An antibody Fv against the SseB N-terminal domain-containing protein of Aerococcus

The starting design is an antibody Fv that lays its CDR-L2 along a strand of the target, an SseB protein N-terminal domain-containing protein from Aerococcus, while CDR-H3 meets nearby loops and helices. All structures and binding outcomes here are computed, and none is measured.

Target: MLYFMERKGGLLMTKDIEAVIDRYKEEKTGANTLALLQAVQKSQFQVLLAKDQDGARAGEQERLITVKSPDALTYLAVFTPRGLEAVLADLGPLNTKDLAYADLAAMFMDEKDNPQLAGFMINNNTDHIKFTRELIQKIART

Starting design: VH: EVQLVESGGGLVQPGGSLRLSCAASEFPLSDYNMSWVRQAPGKGLEWVSVIYKDGSTYYADSVKGRFTISRDNSKNTLYLQMNSLRAEDTGVYYCARLNGRTIFYWGQGTLVTVSS VL: DIQMTQSPSSLSASVGDRVTITCQASQDIRKRLNWYQQKPGKAPKLLIFDTVLQLTGVPSRFSASGSGTDFTFTISSLQPEDIATYYCHQYSSLTMTFGQGTRLEIK

Folding the sequences together gives this model.
């Protein structure tokens, strides 16, 4: 739809990623898969932050929010603007933080970092797009 | 750090009244939805009431018309006025702070005993 | 009000067992359901919210799923410290309800 307007990358970051996700979900061609991978690498996402009373009593930092996928693996929950709006409609406001793909990828490069997490999931309540540790590492080798 | 401290529990006769207080510290009470949740001895959790940031209030059917949730932002304190108390109102009453409609913070609770 | 029926009411299991607790809503609540853990003598603690979300640091053996009216909570390999009562909690409307709880004990 608006890909003509993205001439040199990065011009339509968050709105473009949602359109790319939609095309990928509609038809999982090689071209649409590649477009998704490229768009995600150029995007920022929001993560949700909270802490419970035990963390607050200990003076701990807010913790990231994760999701358990039907594959029984745990993913860091990350959101585009529409995914965030959808999840916050159910949860009410929570603190967020913007992470670029590079920041997210860094969390999964060492096997000892975040060993409980299998990767990150974009828009767990709508699109369920998974970026596994294996995929992230494969992308980094290129 | 964030604290919720309930007080005002005690022994009261059926038909009596009691006012619970929940003193909040380290956050302004007016910025959050707040709730009361109770637990009868040996029984499960029962939601009692909520007050939303916009001041709207809602009650469980079991307490509607008898209990009133309120807050005083100048004292940073949440209240539960309980009238026409019954034996089934006996329990520990927890003050709770919500993010949206999910409870992330609980107080220690205060015991209310309604008995002749 | 929306009624929440939690099953079973109590459960005994061995360390290492898979434990499953169910919660059924009297009407469609989409994914607007939380799970709380309450250890003896303590206030409840949030484990899982919005059906499938959890804070980092919650043990990976805890999981949940469901949508609409039928929800499950699973401990994949029961540990001694999981002795507690577990509650589901719906927030689909401006009012709320808890399930009646499931008391979990180790054999």
């Amino acid at each position: 739809m608006l890909y003509f307007m993205e001439r040199k990358g990065g011009l339509l970051m968050t709105k473009d990623i949602e359109a790319v996700i939609d095309r990928y979900k509609e038809e999982k061609t090689g071209a649409n898969t590649l477009a998704l991978l490229q768009a995600v690498q150029k995007s920022q996402f929001q993560v949700l932050l909270a802490k419970d009373q035990d963390g607050a009593r200990a003076g701990e930092q807010e913790r990231l929010i994760t999701v358990k996928s039907p594959d029984a693996l745990t993913y860091l929950a990350v959101f585009t603007p529409r995914g965030l709006e959808a999840v916050l409609a159910d949860l009410g406001p929570l603190n967020t933080k913007d992470l670029a793909y590079a920041d997210l990828a860094a969390m999964f490069m060492d096997e000892k970092d975040n060993p409980q997490l299998a990767g990150f999931m974009i828009n767990n309540n709508t699109d369920h797009i998974k970026f596994t540790r294996e995929l992230i590492q494969k992308i980094a080798r290129t | 750090e964030v604290q919720l401290v309930e007080s005002g529990g005690g022994l009261v006769q059926p038909g009596g009244s009691l006012r619970l207080s929940c003193a909040a510290s380290e956050f302004p009470l007016s910025d959050y939805n707040m709730s009361w949740v109770r637990q009868a001895p040996g029984k499960g959790l029962e939601w009692v009431s909520v007050i939303y940031k916009d001041g709207s209030t809602y009650y469980a059917d079991s307490v509607k018309g008898r209990f009133t949730i309120s807050r005083d932002n100048s004292k940073n304190t949440l209240y539960l006025q309980m009238n026409s108390l019954r034996a089934e109102d006996t329990g520990v009453y927890y003050c709770a702070r919500l993010n949206g409609r999910t409870i992330f913070y609980w107080g220690q609770g205060t015991l209310v005993t309604v008995s002749s | 009000d929306i009624q929440m029926t939690q099953s079973p009411s109590s459960l005994s299991a061995s360390v290492g067992d898979r434990v499953t607790i169910t919660c059924q809503a009297s009407q469609d609540i989409r994914k607007r359901l939380n799970w709380y853990q309450q250890k003896p003598g303590k206030a409840p603690k949030l484990l899982i919210f919005d059906t499938v979300l959890q804070l980092t640091g919650v043990p990976s053996r805890f999981s949940a799923s469901g949508s609409g009216t039928d929800f499950t909570f699973t401990i994949s390999s029961l540990q001694p410290e999981d002795i507690a009562t577990y509650y589901c909690h719906q927030y689909s409307s401006l009012t709320m309800t808890f399930g009646q709880g499931t008391r979990l004990e180790i054999k």

Numbering is sequential along each chain. Binder residues carry VH or VL, and unprefixed residues belong to the target. VL Q54 and VL T56 pair with the backbone of T66 and L64, and VL L55 lies among A50, D52, R63 and I65. VL R32 and VL D50 face D90, while VH F104 and VH Y105 cover A50 through Q53.

With VL L53->N, the binder is expected to bind less tightly. Leucine touches I65 and V67, whereas asparagine keeps I65 and trades V67 for a hydrogen bond to the T66 backbone. That bond probably repays too little of the lost hydrophobic contact, and the start remains the running best.

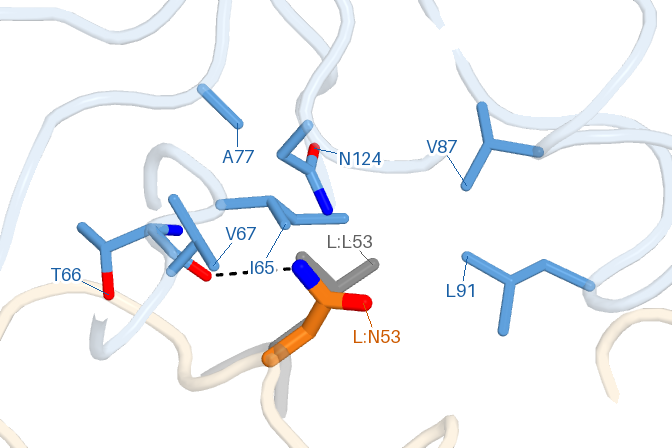
VL L53->N near target I65, T66 and V67, with the old side chain gray, the new one orange and the target's residues blue. Throughout, dashed lines are the polar contacts of just the one model drawn; the discussion ignores those that don't recur across predictions.

With VL D50->N, the predicted association with the target seems to improve. Aspartate puts a negative charge beside D90, and asparagine, similar in size but neutral, likely relieves the repulsion while still touching L91. The swap is carried forward.

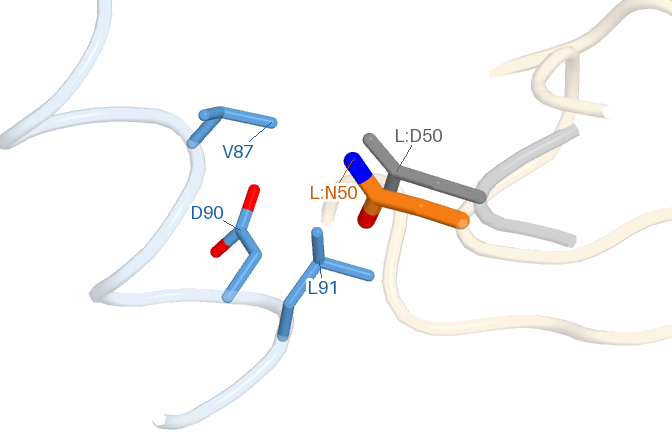
VL D50->N near target V87, D90 and L91.

Predicted affinity after VH G100->L + VL L55->D + VL T56->Q stands far below that of the running best. The aspartate forms a salt bridge with R63 but gives up K51, D52 and I65. The glutamine loses a backbone hydrogen bond to R63, and the new leucine presses against L91 and G92. Partly burying a charge and crowding CDR-H3 are both plausible costs.

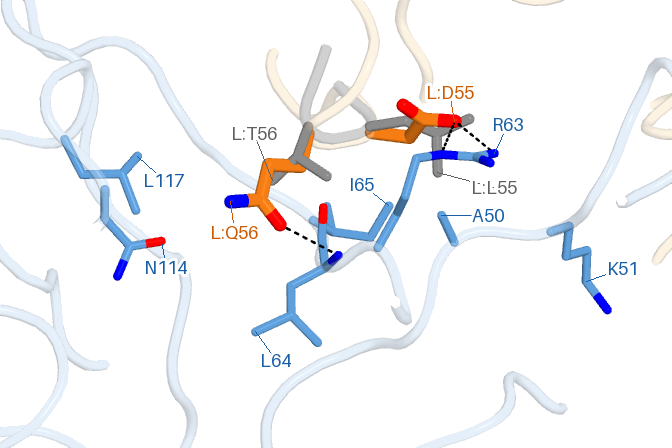
VL L55->D + VL T56->Q near target A50, R63, L64 and I65.

With VH Y105->K + VL L55->I + VL Y91->F, the binder is expected to bind much less tightly. Tyrosine at VH 105 rests against Q53 and A56, whereas lysine only grazes Q53 and G55. Isoleucine retains just A50 and R63, suggesting that shape matters here as well as hydrophobicity. The phenylalanine's closer contact with D90 and L91 does not rescue the design.

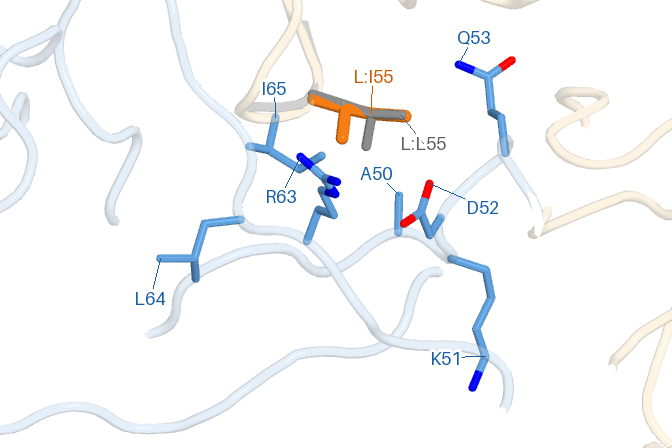
VL L55->I near target A50, D52, R63 and I65.

With VH N99->F + VL R32->H + VL Y91->V, the modelled association seems to deteriorate. Phenylalanine meets L94 as asparagine does, and valine drops a faint contact with D90 and L91. Histidine, shorter than arginine and mostly neutral, still reaches D90 but loses the salt bridge, a likely contributor.

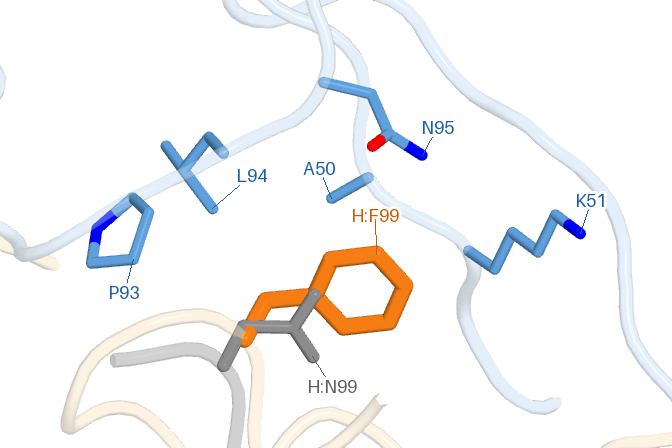
VH N99->F near target P93, L94 and N95.

Computed affinity after VH G100->P + VL L55->Q + VL Y91->F stands far below that of the running best. Glutamine hydrogen-bonds to the A50 backbone but leaves K51 and R63. Proline settles against L91, G92 and P93, and phenylalanine against L91. A polar group at VL 55 or a stiffened CDR-H3 may outweigh these added contacts.

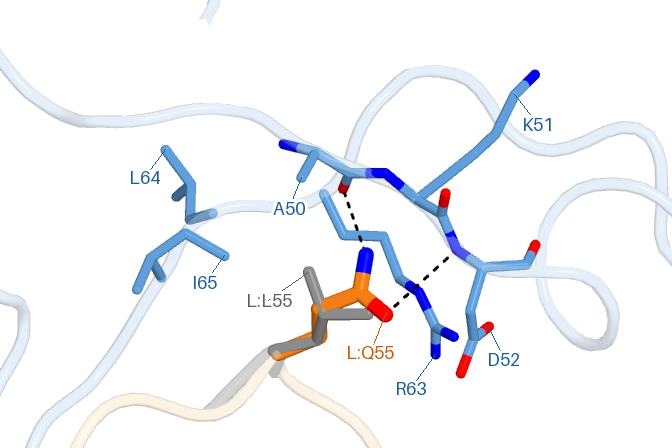
VL L55->Q near target A50, D52, R63 and I65.

With VH R101->P + VH F104->I + VL Q54->Y, binding is expected to weaken. Proline gains contact with L91 and G92, and tyrosine reaches V67 and K68 while keeping the backbone pairing with T66. Isoleucine, however, loses the phenylalanine's hold on A50, Q53 and L94, which may be the larger effect.

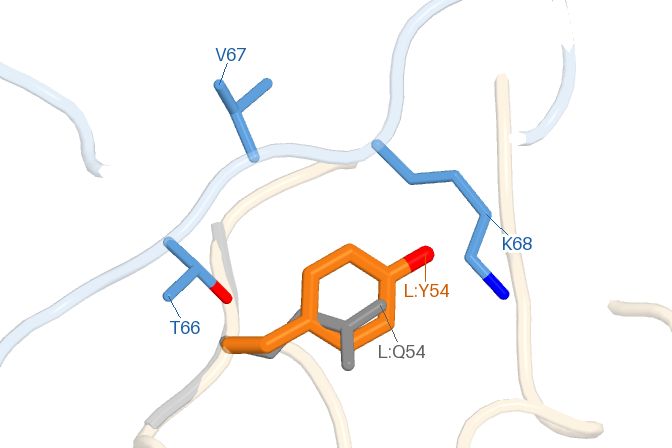
VL Q54->Y near target T66, V67 and K68.

With VH F104->Y + VL L53->V + VL T56->A, the predicted association seems to deteriorate sharply. The swaps add a hydroxyl to the ring beside A50 and L94 and shorten the side chains that meet I65 and L64. This design cannot be placed reliably on the target, so no new contacts are available to explain the result.

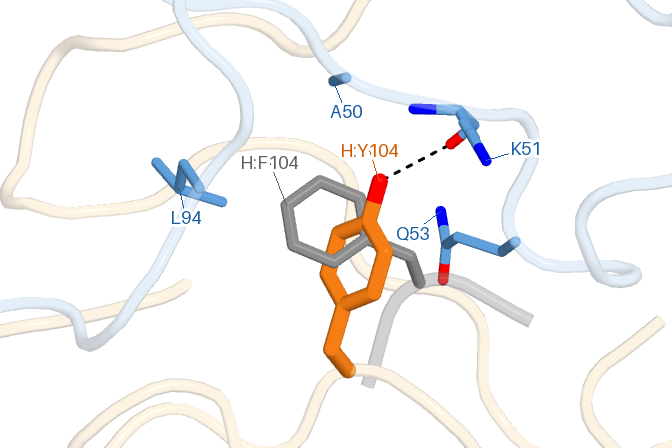
VH F104->Y near target A50, Q53 and L94.

Predicted affinity after VH G100->A + VH Y105->R + VL L55->Y falls far below that of the running best. Alanine touches G92, and arginine exchanges contact with A56 for a salt bridge to E60. The tyrosine engages A50, K51 and Q53 but leaves D52, R63 and I65, perhaps because its ring cannot fit where leucine sits.

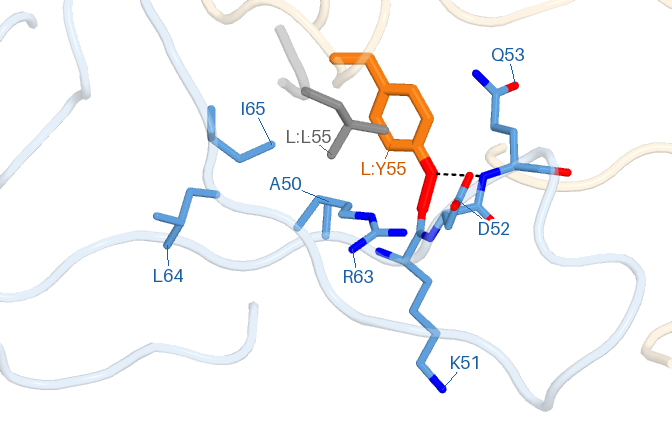
VL L55->Y near target A50, K51, Q53, R63 and I65.

With VH N99->S + VH Y105->F + VL Q54->M, the binder is expected to bind more tightly. Phenylalanine adds K51 and D52 to the tyrosine's contacts with Q53 and A56. Methionine preserves the pairing with T66 and lies against K68, while serine eases away from L94. Broader nonpolar contact may explain the gain, though no swap can be credited alone. All three are carried forward.

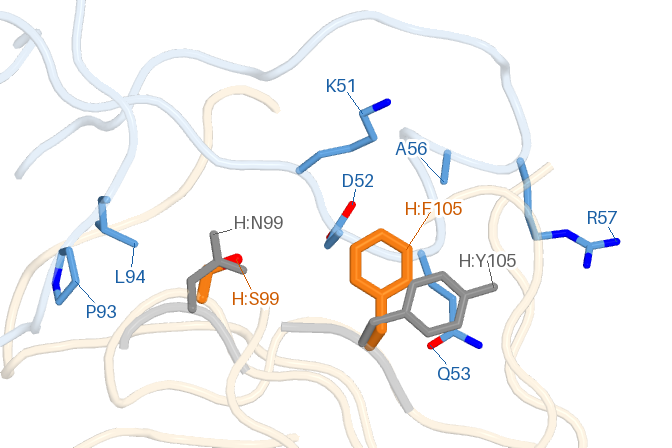
VH Y105->F + VH N99->S near target K51, D52, Q53, A56 and L94.

With VL L53->P + VL L55->E + VL T56->I, the modelled association seems to deteriorate greatly. The original residues line the strand from R63 to V67, but the variant finds no dependable placement. Proline might distort the paired backbone, and glutamate might be costly to bury, although contacts cannot confirm either idea.

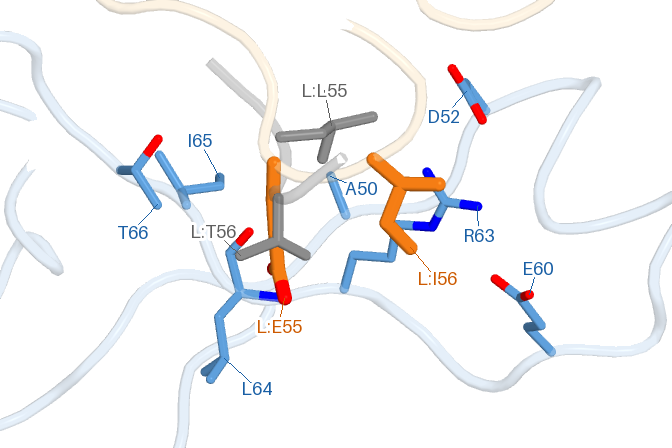
VL L55->E + VL T56->I, laid onto the earlier design's pose, near target A50, R63, L64 and T66.

Computed affinity after VL R30->G stands about level with that of the running best. Glycine gives up a salt bridge to D90 at little apparent cost, possibly because VL R32 also pairs with that carboxylate. The running best keeps its arginine.

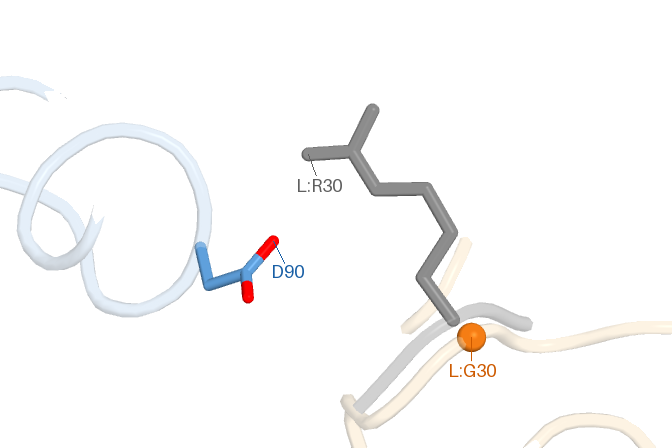
VL R30->G near target D90.

With VH G100->M, the binder is expected to bind far less tightly. Methionine spreads over L91 through L94, but the glycine's backbone hydrogen bond to P93 disappears, as does that between VH R101 and L91. This lone swap suggests that a bulky side chain here disrupts a close backbone fit worth more than the added surface.

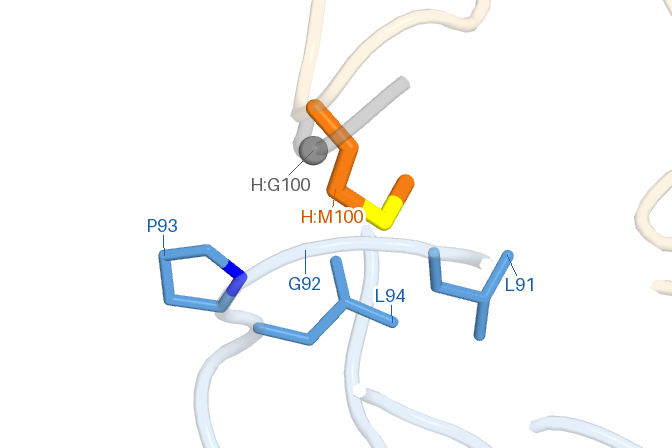
VH G100->M near target L91, G92, P93 and L94.

With VL F49->L + VL T56->M + VL Y91->V, the predicted association seems to improve. Methionine loses the hydrogen bond to R63 but stays paired with L64 and extends to T66 and L117. Leucine keeps L91 while releasing I65, valine makes no lasting contact, and VH R101 gains a hydrogen bond to the D90 backbone. The methionine's hydrophobic reach is a plausible benefit, though it is not tested alone. These swaps are kept.

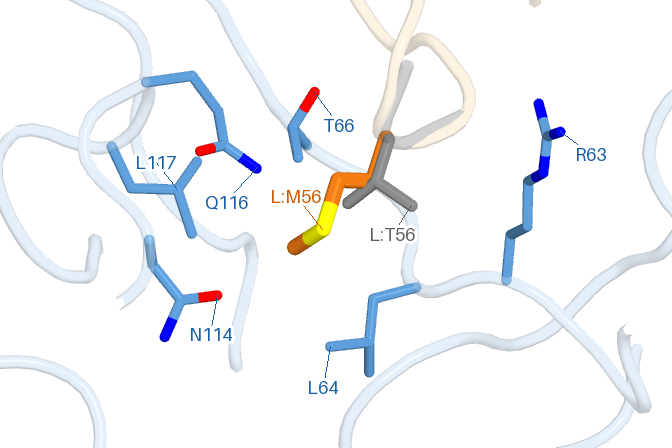
VL T56->M near target L64, T66 and L117.

Predicted affinity after VH S99->A + VH G100->D + VL L55->E stands far below that of the running best. Alanine, like serine, only brushes the target. Glutamate forms a salt bridge with R63 but loses D52 and I65. Aspartate forfeits the backbone bond to P93, and VH R101 lets go of D90 and L91, echoing the disruption seen with methionine at VH 100.

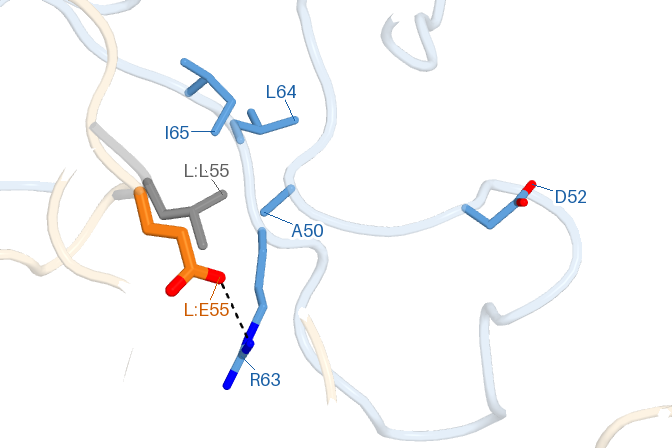
VL L55->E near target A50, D52, R63 and I65.

The best design overall carries VH N99->S + VH Y105->F + VL F49->L + VL D50->N + VL Q54->M + VL T56->M + VL Y91->V, and is predicted to bind far more tightly than the start.

Final design: VH: EVQLVESGGGLVQPGGSLRLSCAASEFPLSDYNMSWVRQAPGKGLEWVSVIYKDGSTYYADSVKGRFTISRDNSKNTLYLQMNSLRAEDTGVYYCARLSGRTIFFWGQGTLVTVSS VL: DIQMTQSPSSLSASVGDRVTITCQASQDIRKRLNWYQQKPGKAPKLLILNTVLMLMGVPSRFSASGSGTDFTFTISSLQPEDIATYYCHQVSSLTMTFGQGTRLEIK

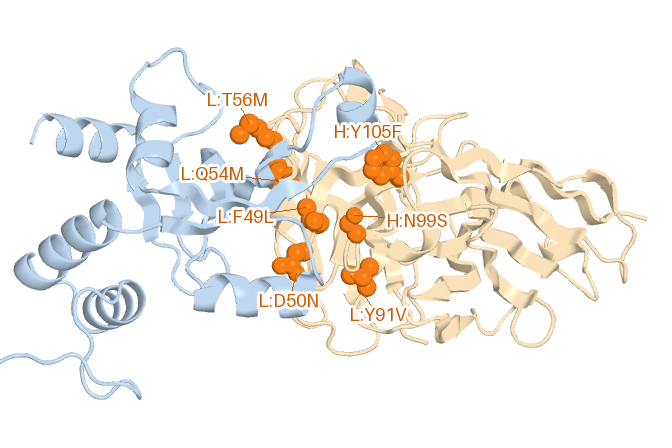
The whole final complex, with the target pale blue, the binder pale orange and the side chains that differ from the start as orange spheres.

Against this target, the predictions favor a CDR-L2 that pairs its backbone with L64 and T66 and covers that strand with nonpolar side chains. Leucine suits VL 53, and methionines at VL 54 and VL 56 belong to improved combinations. Leucine is also preferred at VL 55: every design replacing it fares much worse, even with a new salt bridge, although each carries other swaps too.

Around D90 and L91, the predictions favor a neutral residue at VL 50 and probably arginine at VL 32, while the arginine at VL 30 appears dispensable. In CDR-H3 they favor glycine at VH 100 and arginine at VH 101, bonded to the target's backbone, with phenylalanines at VH 104 and VH 105 covering A50 through Q53, A56 and L94. They disfavor negative charge beside D90, a side chain at VH 100, polar replacements for the CDR-L2 leucines, and loss of either of those aromatic rings.